# A minibinder against a Sporosarcina STAS domain-containing protein

The target was a STAS domain-containing protein from Sporosarcina.

Target sequence: MNQIKEIEQLKATIAKYEEIISETSVPIITSIIDNTILLPIVGYIDKERMERIRTKVLEYAGEHRNTEAAVFDFSSIRLSDEEGLEMLTLELQLMQSELQLMGIRPIMVGFTPPFVRQMVSSGVSSEVESYANFKAALQTLMGEKGLSFSKD

Starting binder sequence: SAMLDKLIDQMELVLEAYYKRKKKESAEGLADAIDAEFEKVISDLEKAIQGAAPDYASVKKALLDVFANNPSLTKKVAKALLYHVDYEFANN

In silico complex, binder last:
């Protein structure tokens, strides 16, 4: 009886931590540009985390039906090994296909040199809208909407 | 199988988001028809994939049968779901 109660308490604690990790590991931030969301991706990336990111983005897109662009910032990611880079490439292709189906423009910023080399060798980089940093992506999106920092 | 159940769940996530957005873009009064289309597609998808052998060819054929039975699905939707099958079997 005591061991059964302890196991149930451990399961509840694990479920609570998994919920916290899910909420903190996939931040979706609204931007100053209407109908555009920002996803700062920080830290280690594996298949399970990419699946969580994809799930959260798709859920958001269904609930916020006017979303038109999603900017993924990869400048601070870490990959556990070379197989992680290949996995990330495949996960990005899947997410891009699904977002484009929704009419959501997927934009990538901050790719590291090793990741860029992997994407080029796999043929992905020619199909993905990307910018060196977030500022460049914002300048492009604002220019398309006729907005400028200097046009007051 | 567990792999097929996961595949179905992931495809349903995509379809749910797609149909929610399709309702926003539709003319007023079409929401019930769009909901009925979604429910039929999901029902057909679950039956077809759950009945398939857990190999690439069987799952792909089952999915193509879903498209044949649901001609309202666009080429974009069909391509996205087929790519998901390709992805799942490439990572196994």
């Amino acid at each position: 009886m005591n061991q059964i109660k302890e196991i149930e308490q451990l399961k509840a604690t694990i479920a609570k931590y998994e919920e916290i990790i899910s909420e903190t590991s996939v931040p979706i931030i609204t931007s100053i540009i209407d109908n555009t969301i920002l996803l700062p991706i920080v830290g280690y990336i594996d298949k399970e985390r990419m699946e969580r990111i994809r799930t959260k983005v798709l859920e958001y897109a269904g609930e916020h039906r006017n979303t038109e662009a999603a900017v993924f910032d990869f400048s601070s990611i870490r990959l556990s090994d070379e197989e992680g880079l290949e996995m990330l490439t495949l996960e990005l292709q899947l997410m891009q296909s699904e977002l484009q189906l929704m009419g959501i423009r997927p934009i990538m910023v901050g790719f590291t040199p090793p990741f860029v080399r992997q994407m080029v060798s796999s043929g992905v980089s020619s199909e993905v809208e990307s910018y060196a940093n977030f500022k460049a992506a914002l300048q492009t999106l604002m220019g398309e909407k006729g907005l400028s920092f200097s046009k007051d | 199988s567990a792999m097929l159940d996961k595949l179905i769940d992931q495809m349903e996530l995509v379809l749910e988001a797609y149909y929610k957005r399709k309702k926003k873009e539709s003319a007023e009064g079409l929401a019930d028809a769009i909901d009925a289309e979604f429910e039929k597609v999901i029902s057909d998808l679950e039956k077809a994939i759950q009945g398939a052998a857990p190999d690439y060819a069987s799952v792909k054929k089952a999915l193509l049968d879903v498209f044949a039975n649901n001609p309202s699905l666009t080429k974009k939707v069909a391509k996205a779901l087929l790519y998901h099958v390709d992805y799942e079997f490439a990572n196994n």

Every structure and outcome described here was predicted by a model, and none was measured in an experiment.

Step 1. The affinity of the R21I, K76N, Y87L variant was estimated to be far below that of the starting design, our first reference. Binder R21, on helix 1, had hydrogen-bonded to the backbone of target A61, H64, R65, T67 and M102. On helix 4, Y87 had hydrogen-bonded to target E91, while K76 only grazed target L101. Isoleucine and leucine side chains cannot make such bonds, which may explain why no reliable pose emerged.

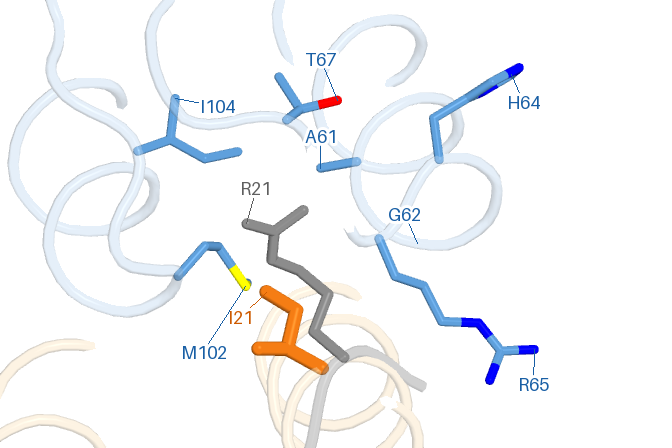
R21I, with the variant laid onto the reference pose, showing the old side chain in gray, the new in orange, and target residues including A61, R65 and M102 in blue. The close-ups each come from a single predicted structure, whose polar contacts are dashed; some don't hold up in repeat predictions, and the text doesn't count them.

Step 2. Next came K76D and H84E, which left predicted binding about the same. Binder H84 had hydrogen-bonded to target E98. The glutamate formed a salt bridge with target R54 but sat near E98's negative charge, so attraction and repulsion may have cancelled. Binder position 76 still only brushed target L101, and we kept the reference.

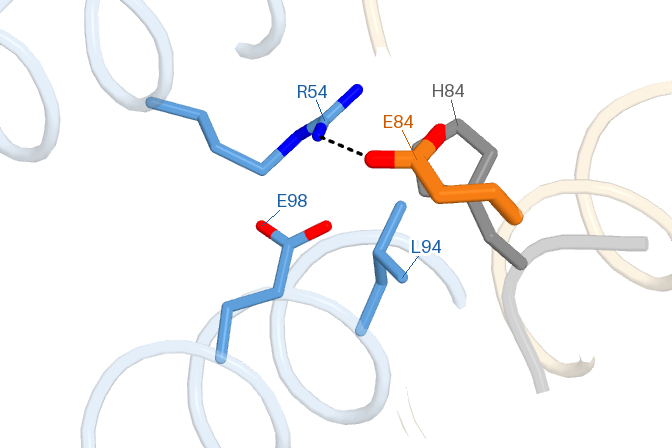
H84E beside target R54, L94 and E98.

Step 3. The predicted effect of Q10G, R21F and H84M was much weaker binding. The binder moved to a different pose, with F21 against target S121, S122 and G123, M84 against target P113 and V116, and G10 without a steady partner. Losing the arginine's hydrogen bonds plausibly released it from the original site.

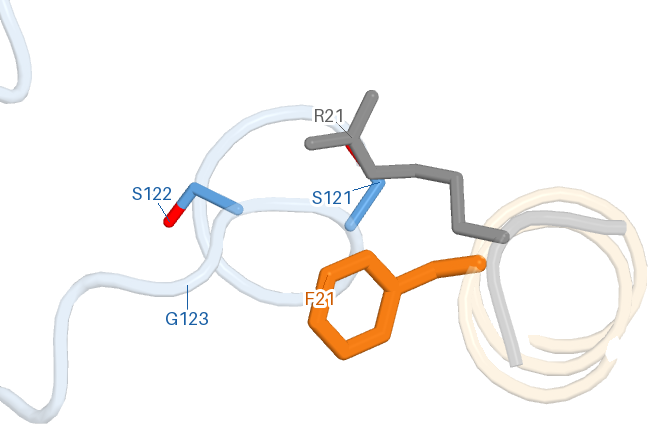
R21F near target S121, S122 and G123, with the old binder laid onto the new pose.

Step 4. For Q10S with R21V, the model predicted severely impaired binding and gave no dependable pose. Binder Q10 had only skimmed target E51 and R54, so suspicion fell mainly on the valine, which has neither arginine's reach nor its hydrogen-bond donors.

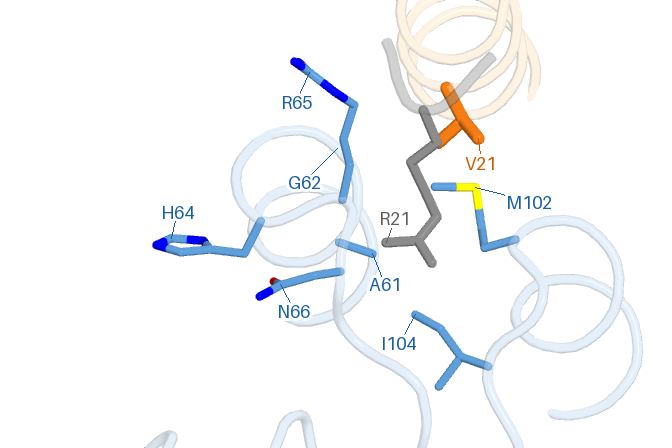
R21V with target A61, H64, R65 and M102.

Step 5. The K6E, V14H, R21F variant's estimated affinity was far lower than the reference's, and its placement was uncertain. Besides the arginine's bonds, it gave up the salt bridge from binder K6 to target E51 and altered V14, which had rested on target E98. Any of these could have contributed.

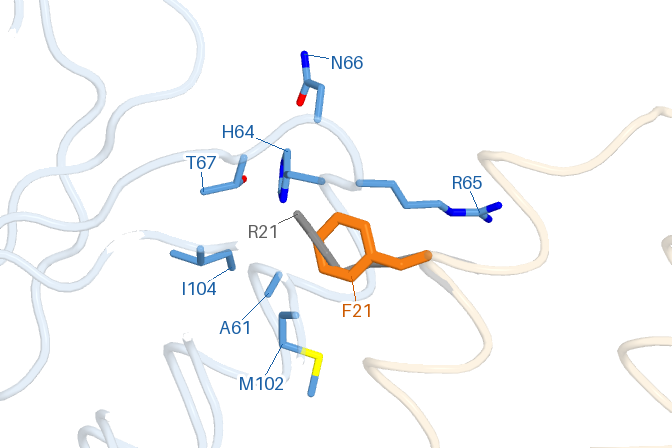
R21F laid onto the reference pose, near target H64, R65, T67 and M102.

Step 6. With K6E and Q10E, predicted binding was greatly diminished. No convincing pose remained, even though binder R21 was intact. Both positions had been near target E51, so the new acids probably turned a salt bridge into repulsion. The target's nearby positive residues, K47 and R54, apparently did not compensate.

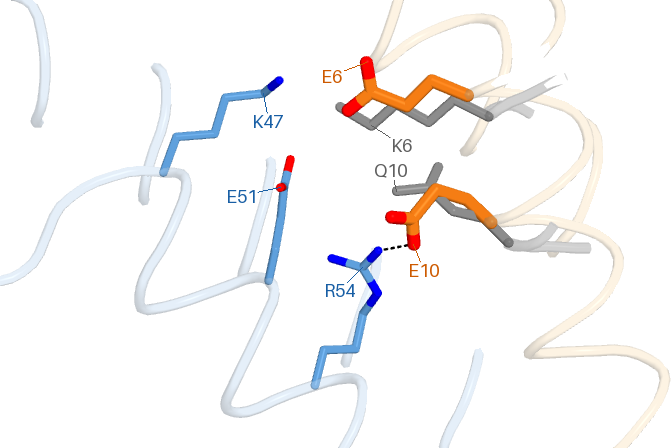
K6E and Q10E with target K47, E51 and R54.

Step 7. The predicted effect of K76D and Y83D was stronger binding. Binder Y83 had lain against target Q93 and L94, hydrogen-bonding to Q93, whereas the shorter aspartate bonded to target S97. Binder D76 stayed at the fringe of target L101. The new bond was a plausible cause, although Y83D was never tested alone. Both replacements entered the new reference, in which binder E88 lay near the like-charged target E51.

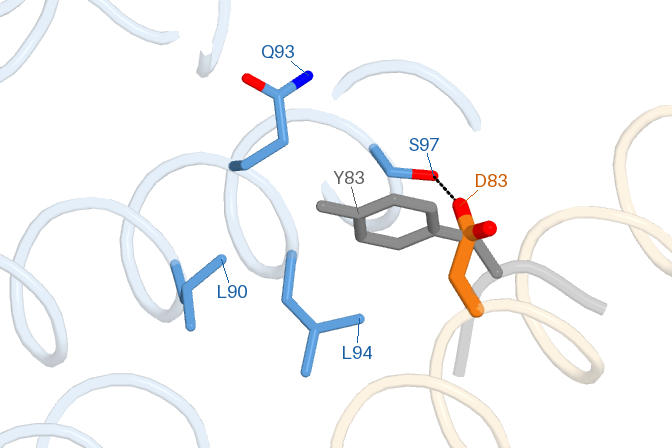
Y83D with target L90, Q93, L94 and S97.

Step 8. For L13F and D83K, the model predicted sharply impaired binding. Binder L13 had nestled against target T55 and L58, and phenylalanine reached E59 as well. Binder K83 lost the hydrogen bond to target S97, and contacts shifted along helix 1, with A17 trading target M102 for L58. The ring's bulk, the lost bond or both may have been responsible.

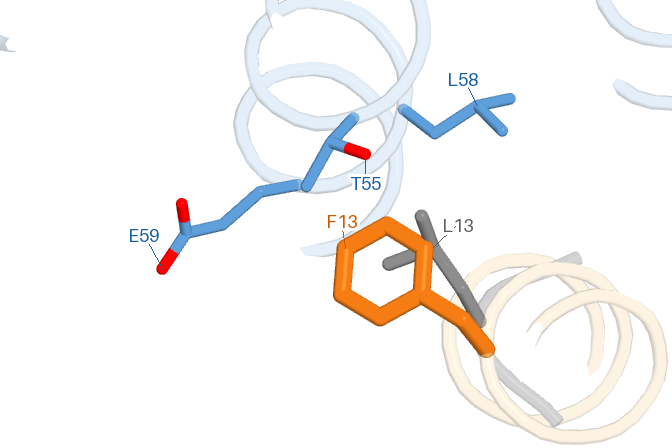
L13F with target T55, L58 and E59.

Step 9. The affinity of the K24A, E25K, E88I variant was estimated to exceed the reference's. Binder A24 kept its contact with target R65 and made a backbone hydrogen bond to it, as binder K20 lost its own. K25 also leaned on that arginine, where E25 had made no steady contact. I88 had no stable partner, but removing an acid near target E51 probably eased repulsion. The credit could not be divided, and this variant became the reference.

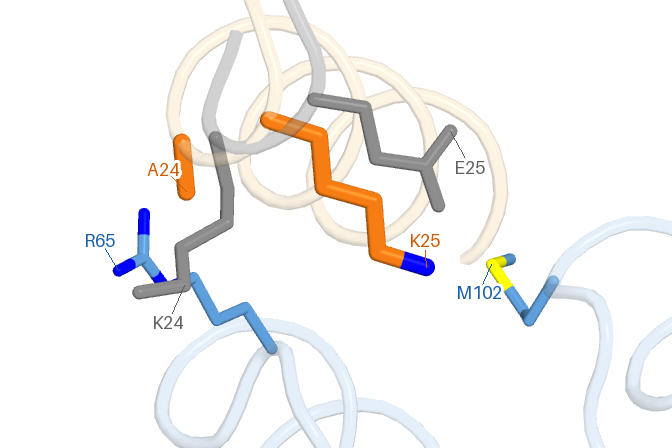
K24A and E25K with target R65 and M102.

Step 10. Then came L13I, D65E and V77A, which greatly diminished predicted binding and left no trustworthy pose. Isoleucine branches closer to the backbone than leucine and may have fitted target T55 and L58 poorly, while alanine offered target L101 less surface than binder V77 had. Binder D65, on helix 3, had made no lasting target contact.

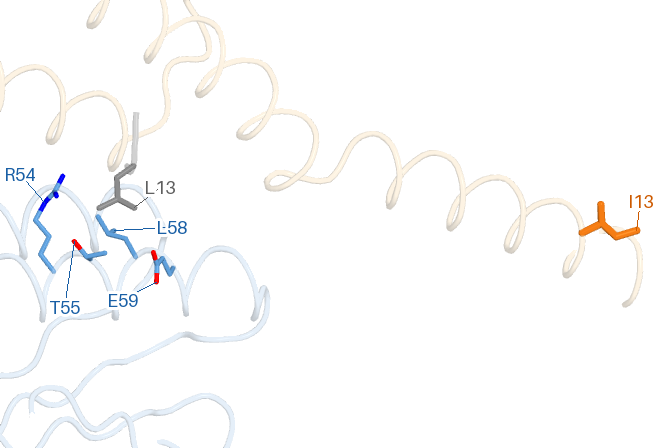
L13I laid onto the reference pose, near target R54, T55, L58 and E59.

Step 11. Q10R, P54V and H84E were expected to make binding neither stronger nor weaker. Binder R10 gained a salt bridge to target E51 but approached the positive R54 beside it. Binder E84 paired with target R54 but lay near the target's negative E98. Each attraction thus seemed to carry a cost. Binder loop position 54 stayed off the interface, and the reference stood.

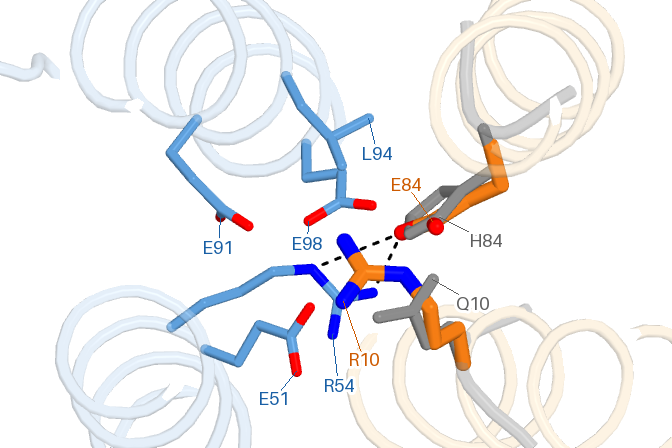
H84E and Q10R with target E51, R54, L94 and E98.

Step 12. The model's prediction for A17Y with R21E was badly impaired binding, without a credible pose. Binder A17 had fitted against target L58 and M102, where tyrosine may have been too large. Glutamate, meanwhile, could not donate hydrogen bonds to backbone carbonyls as arginine can.

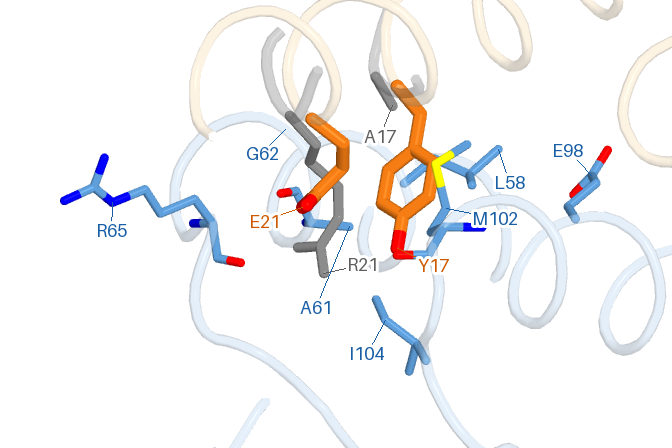
R21E and A17Y laid onto the reference pose, near target L58, A61, R65 and M102.

Step 13. The K79N, Y87N variant's estimated affinity was close to the reference's. Binder Y87 had hydrogen-bonded to target E51 and E91. Asparagine bonded to target K47 and E91 and still touched L94, suggesting that the ring was dispensable if polar contacts remained. Binder position 79 lost only a glancing contact with target S97. Neither replacement was carried forward.

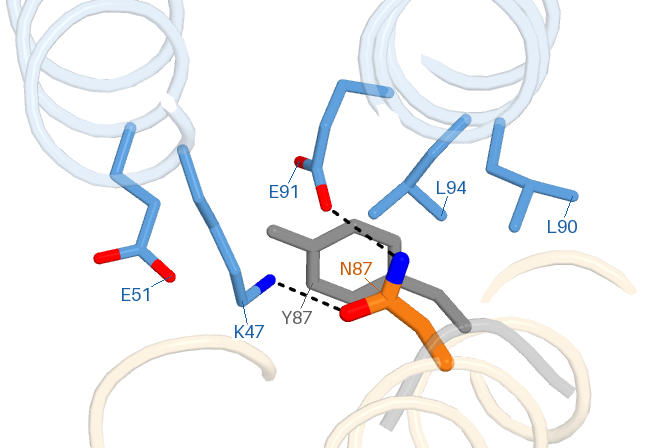
Y87N with target K47, E51, E91 and L94.

Step 14. When L13V, R21Y and D83Y were examined, predicted binding dropped steeply. Binder V13 touched target T55 but no longer L58. Y21 lay against target R65 and M102 without the backbone hydrogen bonds, and Y83 covered target Q93, L94 and S97 without bonding to the serine. Packing apparently could not make up for these losses.

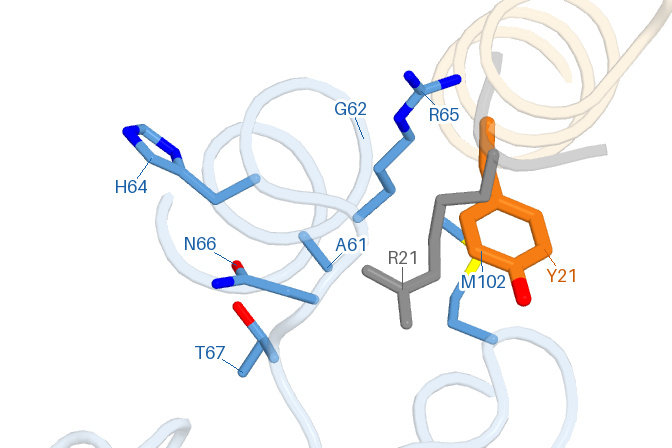
R21Y with target A61, H64, R65 and M102.

Step 15. The predicted effect of K25N, D76E and K79L was weaker binding. Binder N25 still rested on target R65, E76 still grazed target L101, and L79 lost only a faint touch on target S97. The contacts did not explain this decline.

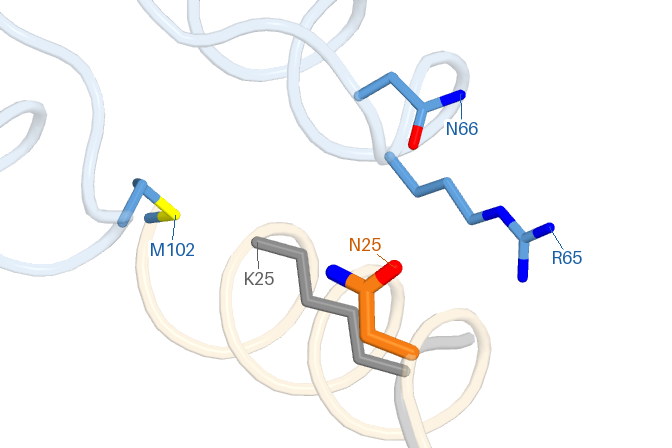
K25N with target R65, N66 and M102.

Step 16. For L13E and Y18I, the model predicted greatly impaired binding. Binder E13 gained a salt bridge to target R54 and a hydrogen bond to T55, but left L58. Binder I18 kept target M102 but lost L101, and binder D83 lost its bond to target S97. The new polar contacts seemed a poor exchange for hydrophobic packing.

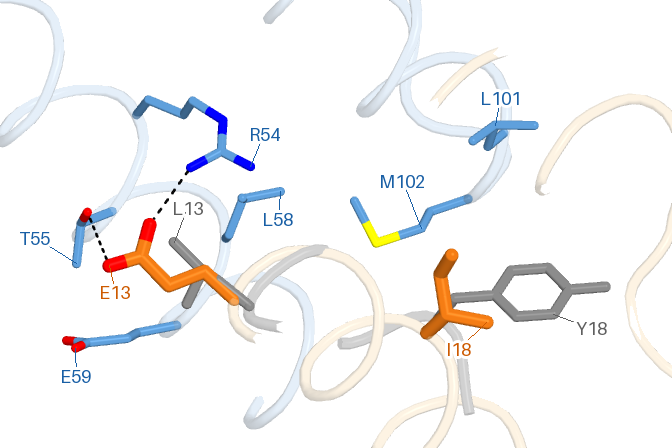
L13E and Y18I with target R54, T55, L58, L101 and M102.

Step 17. The R21I, H84V variant's affinity was estimated to lie far below the reference's. Binder I21 touched target A61 and M102 but made none of the arginine's hydrogen bonds. V84 scarcely reached target L94 and E98, which the histidine had engaged, and binder A24 lost its bond to target R65. Both helices appeared to have loosened their hold.

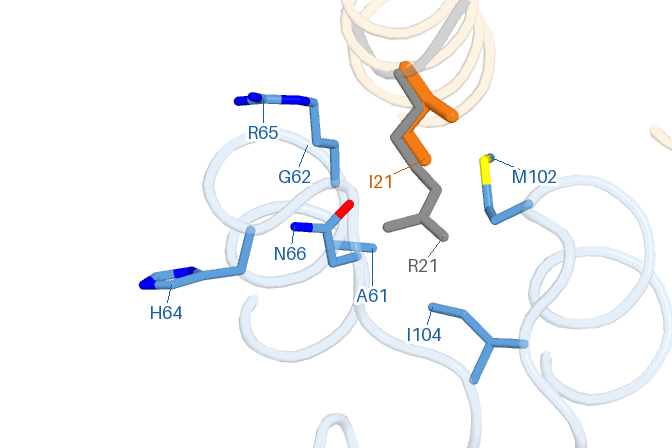
R21I with target A61, R65, M102 and I104.

Step 18. With R21E and D83W, predicted binding was greatly diminished, and the binder could not be placed with confidence. Glutamate would have faced the target's backbone carbonyls with a negative charge, while bulky tryptophan replaced the aspartate bonded to target S97. Both changes plausibly hurt.

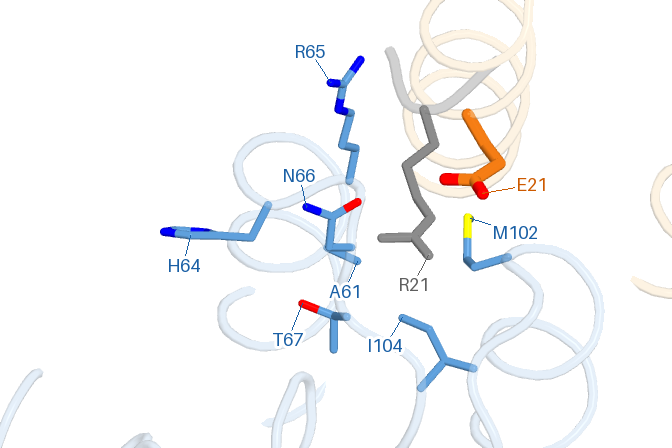
R21E laid onto the reference pose, near target A61, H64, R65, T67 and M102.

The best design overall was the reference from step 9, carrying K24A, E25K, K76D, Y83D and E88I. It was predicted to bind far better than the start, with a confidently modelled interface.

Final binder sequence: SAMLDKLIDQMELVLEAYYKRKKAKSAEGLADAIDAEFEKVISDLEKAIQGAAPDYASVKKALLDVFANNPSLTKDVAKALLDHVDYIFANN

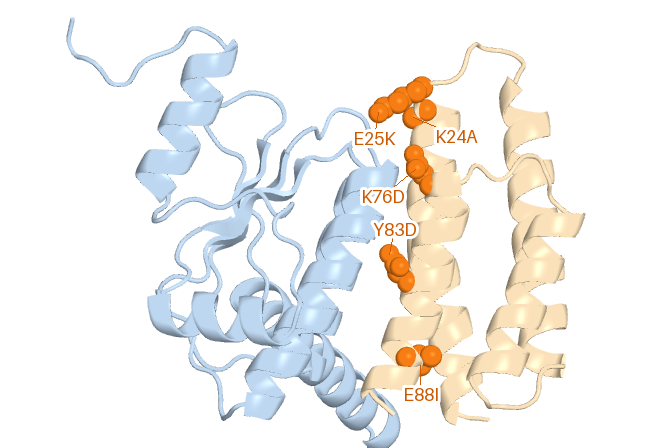
The whole final complex, with the target in pale blue, the binder in pale orange and the side chains that differ from the start as orange spheres.

So what did this target want from a binder? Above all, the predictions favored arginine at binder position 21, hydrogen-bonded to the target backbone in and around the H64 to T67 loop. Every variant without it fared far worse, though each carried other replacements too. With the same caveat, they favored leucine at binder 13 against target T55 and L58, a small alanine at 17, and tyrosine at 18 and valine at 77, together covering the target's hydrophobic L58, L101 and M102.

Around that core, the predictions favored binder K6 paired with target E51, binder D83 bonded to target S97, and binder A24 and K25 against target R65. Binder position 84 tolerated histidine or glutamate, and 87 tyrosine or asparagine, each combining a polar contact with packing on target L94. The changes to avoid, as modelled, were hydrophobic, aromatic or acidic residues at binder 21, altered shape or charge at 13, large side chains at 83, and acids facing target E51.